The target is an ArsR family transcriptional regulator from Epsilonproteobacteria.

Target sequence: MDINKKVLLLAIYKKEPQEALLDVITMLEGSHLFTRKEGKKLLKELKEEDLINAAGLTVKGMVLAKNIEEEFKL

Starting nanobody, numbered sequentially along its chain: EVQLVESGGGLVQPGRSLTLSCAASGFTGTSFNMGWYRQAPGKQRELVAAITKKGIYYADSVKGRFTISRDNAKNSIYLQMNSLRPEDTALYYCAALSDERGSLVAYWGQGTQVTVSS

The two are predicted to dock like this:
């Protein structure tokens, strides 16, 4: 899995309940981690892989996000 | 306070090698990942390489030529750049991603210039 996709999935996992997915993209774009275009492309890929849906993270997405969190901890 | 300090940039001829270093300090109780980004004049900043506990990631344009490594004892990462090309010319930034009270925060160094020219 691409590192930027891992970052996006982890950021979605950590978002506040009231924040939209686009708010997460805006935050990451503002941090210079990737462009808005790249962020929207990655979001589409996460949906295609059944990692997120209209309700948020899927069960598959939640399990993967927890593994990414552990991978990123030092 | 968190600081990232890059070093090792310079002017080199095509086909030569450079090693970049990034030392991190000021992280207290914070988990993080580190990587290298670059920005050429008139272009957007792009990921070059990143290293995590489980994996190493490269941009397609540098695969097979660049190698990222990490020294946890020194809280540092390195980028070995081989077979350098004029298109590798850029300001190279060290970045760290930190989990701060349930939020991801990115930190950036000041950058070190790499110029590849005849």

Every structure and outcome here is a model's prediction, and none comes from an experiment.

## Round 1: L104Y

We begin with L104Y in CDR3, and predicted binding goes down. The binder's leucine rests against L10, A11 and K14 on a target helix. With tyrosine, the model cannot place the nanobody reliably, so we have no new contacts to read. A large, hydroxyl-tipped ring probably suits this patch less well than a compact aliphatic group.

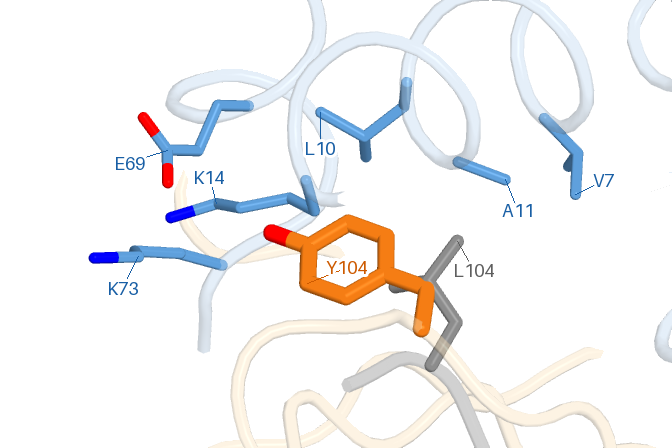
L104Y, with the old side chain in gray, the new one in orange, and target residues including L10, A11 and K14 in blue. Here and below, any dashes link polar atoms that lie close in one sampled model; the discussion ignores those that don't recur across predictions.

## Round 2: K53N

The affinity of K53N, in CDR2, is estimated to be lower than that of the starting design. Lysine forms a salt bridge with the target's E70, hydrogen-bonds to that residue's backbone and leans on its neighbor E71. The variant's contacts are uncertain, but asparagine is short and neutral, so lost reach and charge are likely causes.

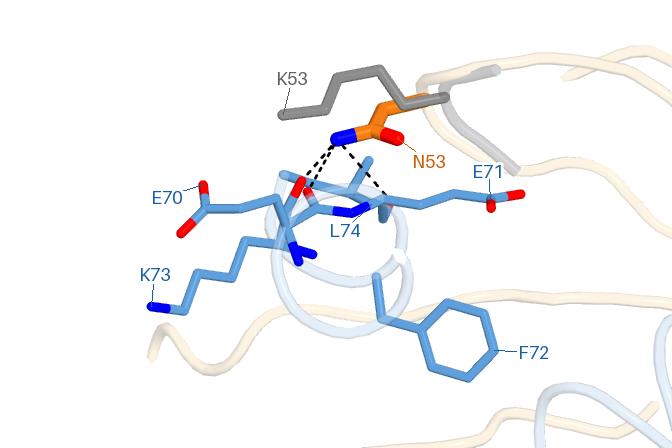
K53N beside target residues E70 through L74.

## Round 3: K53Y

With K53Y, predicted recognition of the target is poorer than in the starting design. No dependable binding arrangement emerges. Tyrosine reaches farther than asparagine, yet it cannot replace the salt bridge to the target's E70 either. Together, the two swaps suggest that this acidic stretch prefers a flexible, positive partner.

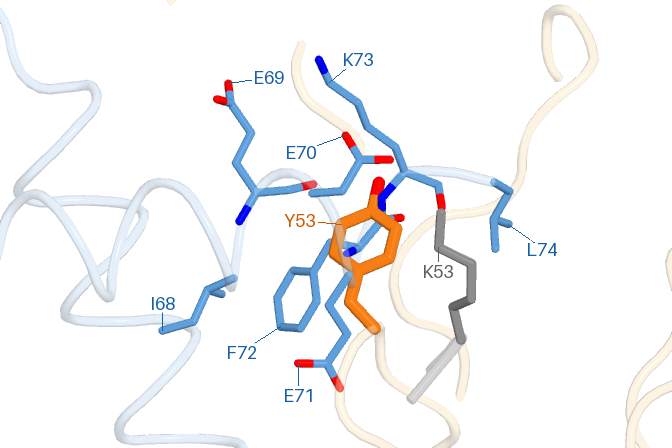
K53Y laid onto the earlier design's pose, with target residues I68 through L74.

## Round 4: F32N

In CDR1, the F32N variant's modelled binding falls short of the starting design's. Phenylalanine only grazes the target's F72 and L74, and the variant has no trustworthy placement, so the contacts do not explain this result. Perhaps a nonpolar side chain here helps hold the binder's loop in shape.

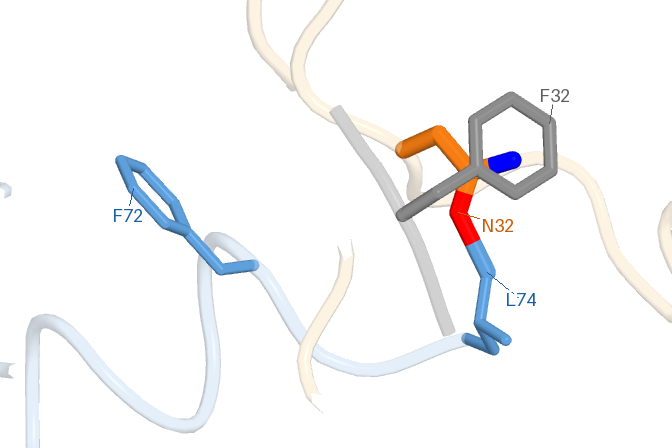
F32N near the target's F72 and L74.

## Round 5: L97N

For L97N, in CDR3, the computed call is worse. Leucine sits against the target's V7 and F72, both hydrophobic. We cannot tell where asparagine ends up, but burying its amide on that surface would probably cost hydrogen bonds to water and offer little in return.

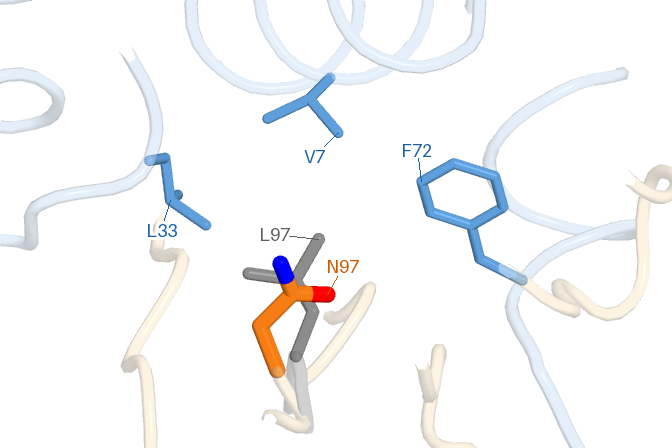
L97N superimposed on the earlier design's pose, with target residues V7, L33 and F72.

## Round 6: L104R

Next comes L104R, and expected binding moves downward. Leucine's fit against the target's L10, A11 and K14 gives way to an ill-defined complex. Arginine is longer and charged, which may be awkward on a largely nonpolar patch bordered by a lysine. The starting sequence is still the best design so far.

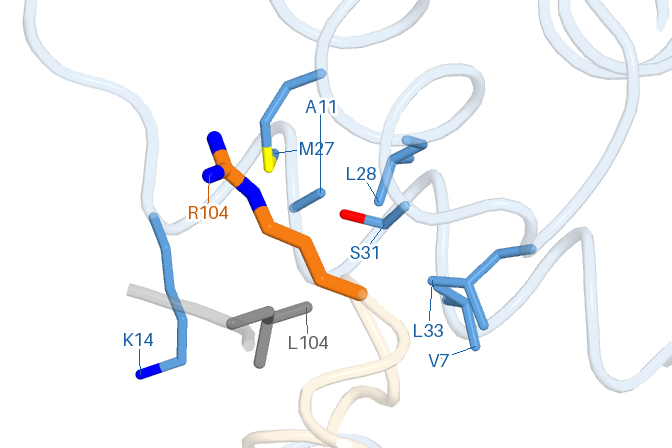
L104R laid onto the earlier design's pose, with target residues including A11, K14, M27 and L33.

## Round 7: S103R

The affinity of S103R, in CDR3, is estimated to be higher than that of the best design so far. Serine has no lasting contact with the target, whereas arginine forms a salt bridge with E19 in a target loop. Its length and charge seem to bring an unused acid within reach. The binder's L97 also gains contact with the target's L33. We carry S103R forward.

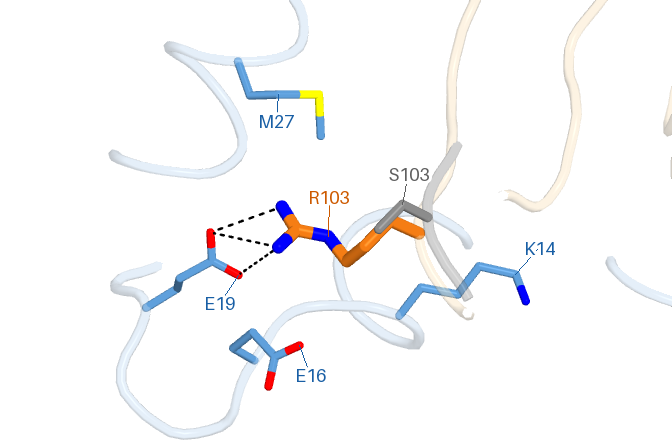
S103R with target residues K14, E16, E19 and M27.

## Round 8: D99N

With D99N, also in CDR3, predicted recognition is poorer than in the S103R design. Aspartate makes a salt bridge with the target's K14, although it also lies near the target's negative E69. Asparagine keeps roughly the same shape without the charge, and the model finds no convincing complex. The attraction apparently matters more than the repulsion.

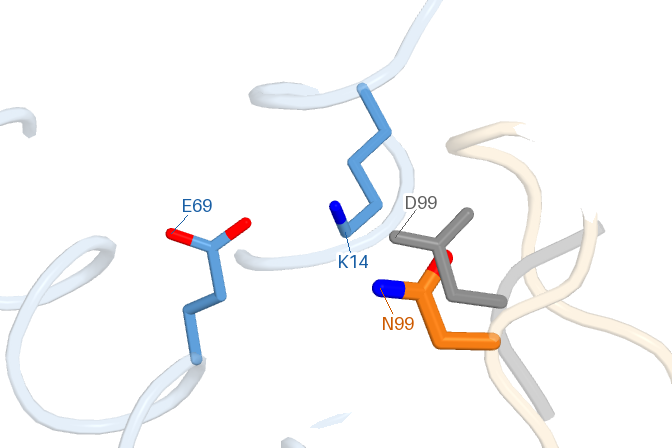
D99N with the target's K14 and E69.

## Round 9: L104F

The L104F variant underperforms the best design so far in computed binding. Leucine at this stage rests on the target's A11, while phenylalanine's contacts cannot be assigned. Since this ring has no hydroxyl, polarity alone cannot explain the losses here. Tyrosine, arginine and phenylalanine are all larger than leucine, which points to limited room.

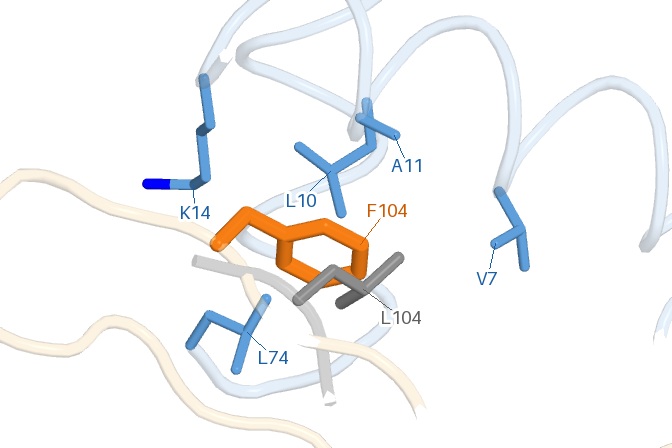
L104F with target residues including V7, L10, A11 and K14.

## Round 10: Y57F

For Y57F, in CDR2, the prediction comes out worse. Tyrosine lies against the target's I3 and hydrogen-bonds to its K6 and E71. The swap removes only the hydroxyl, yet the nanobody's placement becomes doubtful. That makes a good case that those hydrogen bonds help anchor this loop.

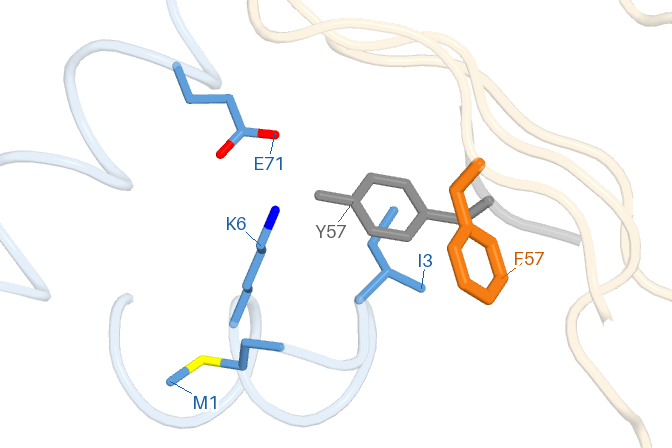
Y57F with target residues M1, I3, K6 and E71.

## Round 11: T52K

T52K, again in CDR2, sends predicted binding down. Threonine nestles against the target's E71 and F72, hydrogen-bonding to the former. Lysine might seem a natural partner for a glutamate, but it yields no settled arrangement. A long side chain probably cannot use the snug space that threonine occupies, whatever its charge.

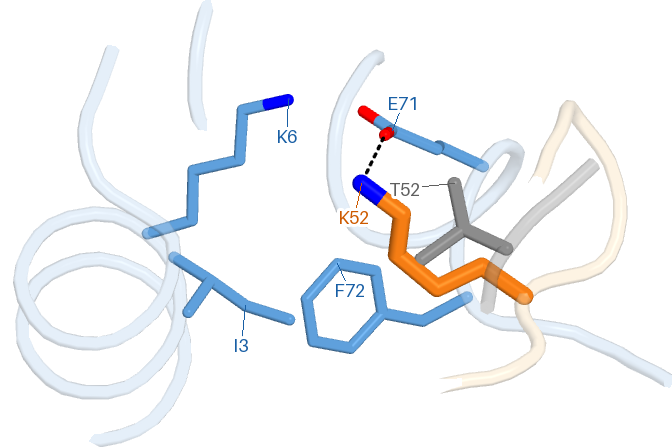
T52K with target residues I3, K6, E71 and F72.

## Round 12: L97F

The L97F variant's affinity is estimated to be far lower than that of the best design so far. Leucine here touches the target's V7 and L33, and with phenylalanine the binding geometry is unresolved. Both side chains are hydrophobic, so the likely trouble is the size and flat shape of the ring.

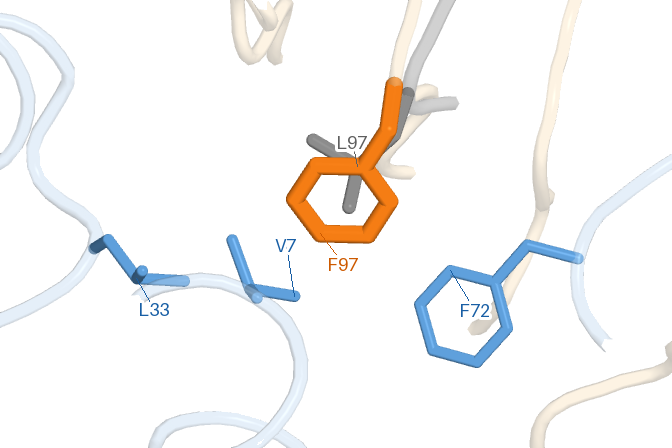
L97F with the target's V7, L33 and F72.

## Round 13: S31V

With S31V, in the binder's CDR1, modelled recognition improves over the best design so far. Serine and valine both touch the target's last residue, L74, and share a backbone-to-backbone hydrogen bond with it, so the local contacts do not explain the gain. Valine may offer that leucine a better nonpolar surface.

Elsewhere, the binder's K53 shifts its packing from target E71 to L74, its K54 gains a backbone hydrogen bond with target E71, and its R103 adds a salt bridge to target E16. Meanwhile, binder N33 loses contact with target F72, and binder T52 loses its hydrogen bond to target E71. We keep S31V alongside S103R.

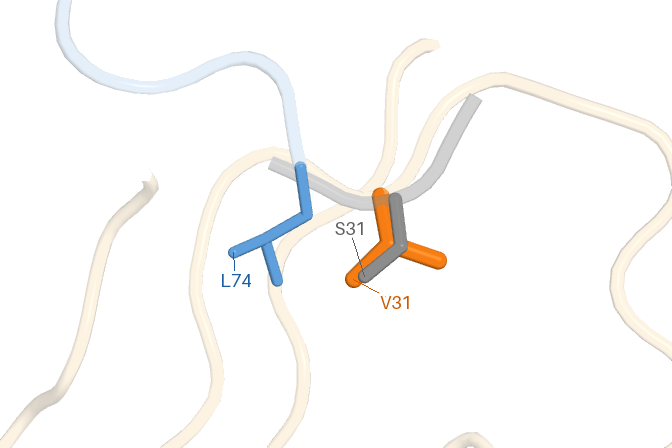
The binder's S31V beside the target's L74.

## Round 14: K54Y

In CDR2, the K54Y variant's predicted binding falls far behind that of the best design so far. Lysine lies against the target's E71, and their backbones are hydrogen-bonded. The tyrosine variant cannot be positioned with confidence. A bulky, neutral ring may disturb that close approach while giving up a positive charge near an acidic surface.

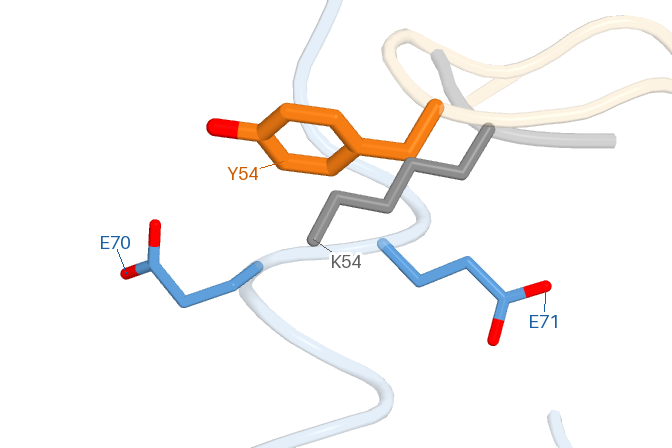
K54Y with the target's E70 and E71.

## Round 15: Y57M

For Y57M, the computed verdict is far worse. Tyrosine still engages the target's I3, K6 and E71, whereas methionine leaves us without a credible complex. It lacks both the hydroxyl and the rigid ring that presents it. As with Y57F, a nonpolar side chain alone seems insufficient here.

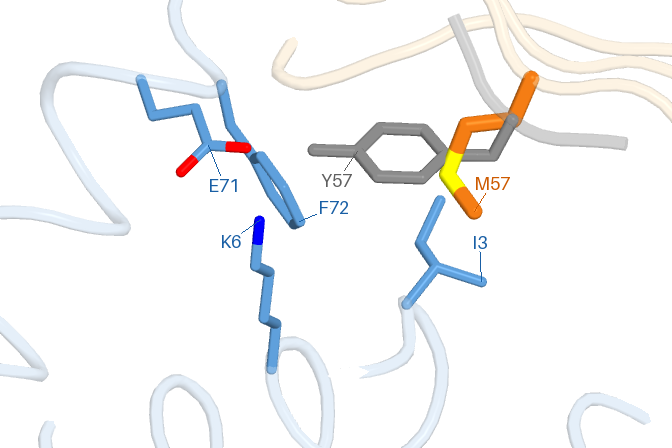
Y57M with target residues I3, K6, E71 and F72.

## Round 16: L97W

With L97W, expected binding drops steeply. Leucine contacts the target's V7 in the best design so far, and tryptophan's partners remain unclear. Its double ring probably crowds the site. Taken with asparagine and phenylalanine, this suggests a need for both nonpolar character and moderate size.

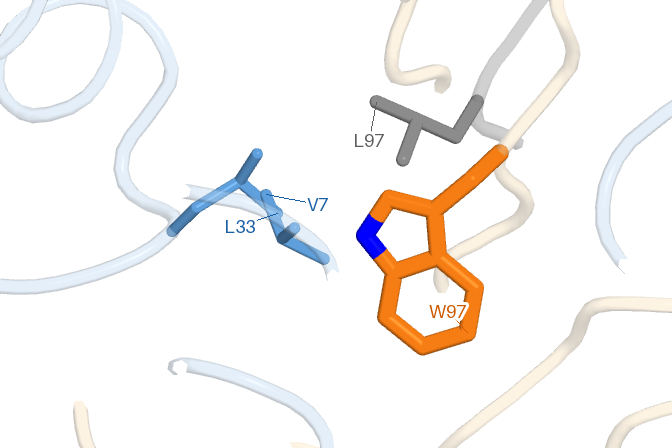
L97W with the target's V7 and L33.

## Round 17: F32L

The F32L variant's affinity is estimated to be far higher than that of the best design so far. By now, this CDR1 phenylalanine touches the target's L10, K14, E69, F72 and K73, and leucine keeps only F72 and K73. The binder's L104 regains contact with target K14, while its K53 loses contact with target L74.

The narrower footprint does not itself explain the gain. Leucine may settle in with less crowding while preserving the nonpolar character that asparagine lacks. We keep F32L.

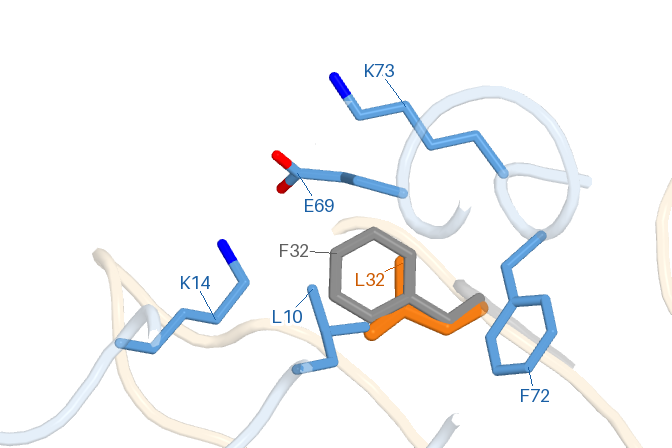
F32L with target residues L10, K14, E69, F72 and K73.

## What the target wants

The best design overall combines S31V, F32L and S103R. It has a confidently modelled interface and ranks far above the start in predicted binding.

Final sequence: EVQLVESGGGLVQPGRSLTLSCAASGFTGTVLNMGWYRQAPGKQRELVAAITKKGIYYADSVKGRFTISRDNAKNSIYLQMNSLRPEDTALYYCAALSDERGRLVAYWGQGTQVTVSS

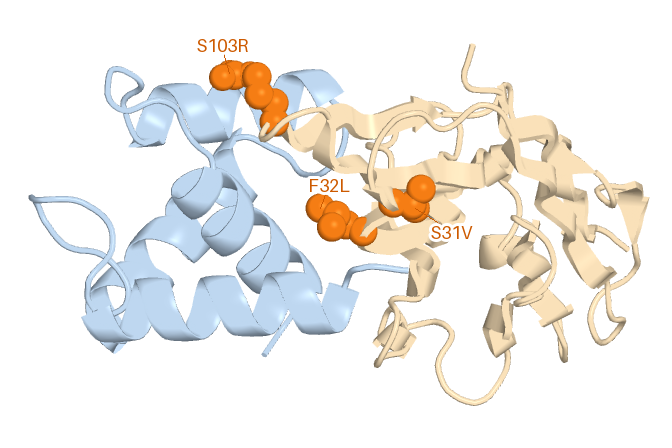
The whole final complex, with the target in pale blue, the binder in pale orange, and the side chains changed by S31V, F32L and S103R as orange spheres.

The predictions favor modest aliphatic side chains at the packing positions. The binder's V31 and L32 meet the target's tail, F72 through L74. Its L97 covers target V7, and its L104 rests on target A11 and K14.

Around these, the predictions favor well-placed polar groups. The binder's R103 reaches target E16 and E19, its D99 pairs with target K14, and its Y57 offers a hydroxyl to target K6 and E71. In CDR2, a small T52 and lysines at 53 and 54 are preferred over the alternatives tried, although in the final complex those lysines engage through packing and backbone hydrogen bonds rather than salt bridges.

What should we avoid in the binder? The predictions argue against aromatic bulk at 32, 97 and 104, asparagine at 32 or 97, and long positive side chains at 52 or 104. They also disfavor giving up the hydroxyl at 57 or the charged residues at 53, 54 and 99.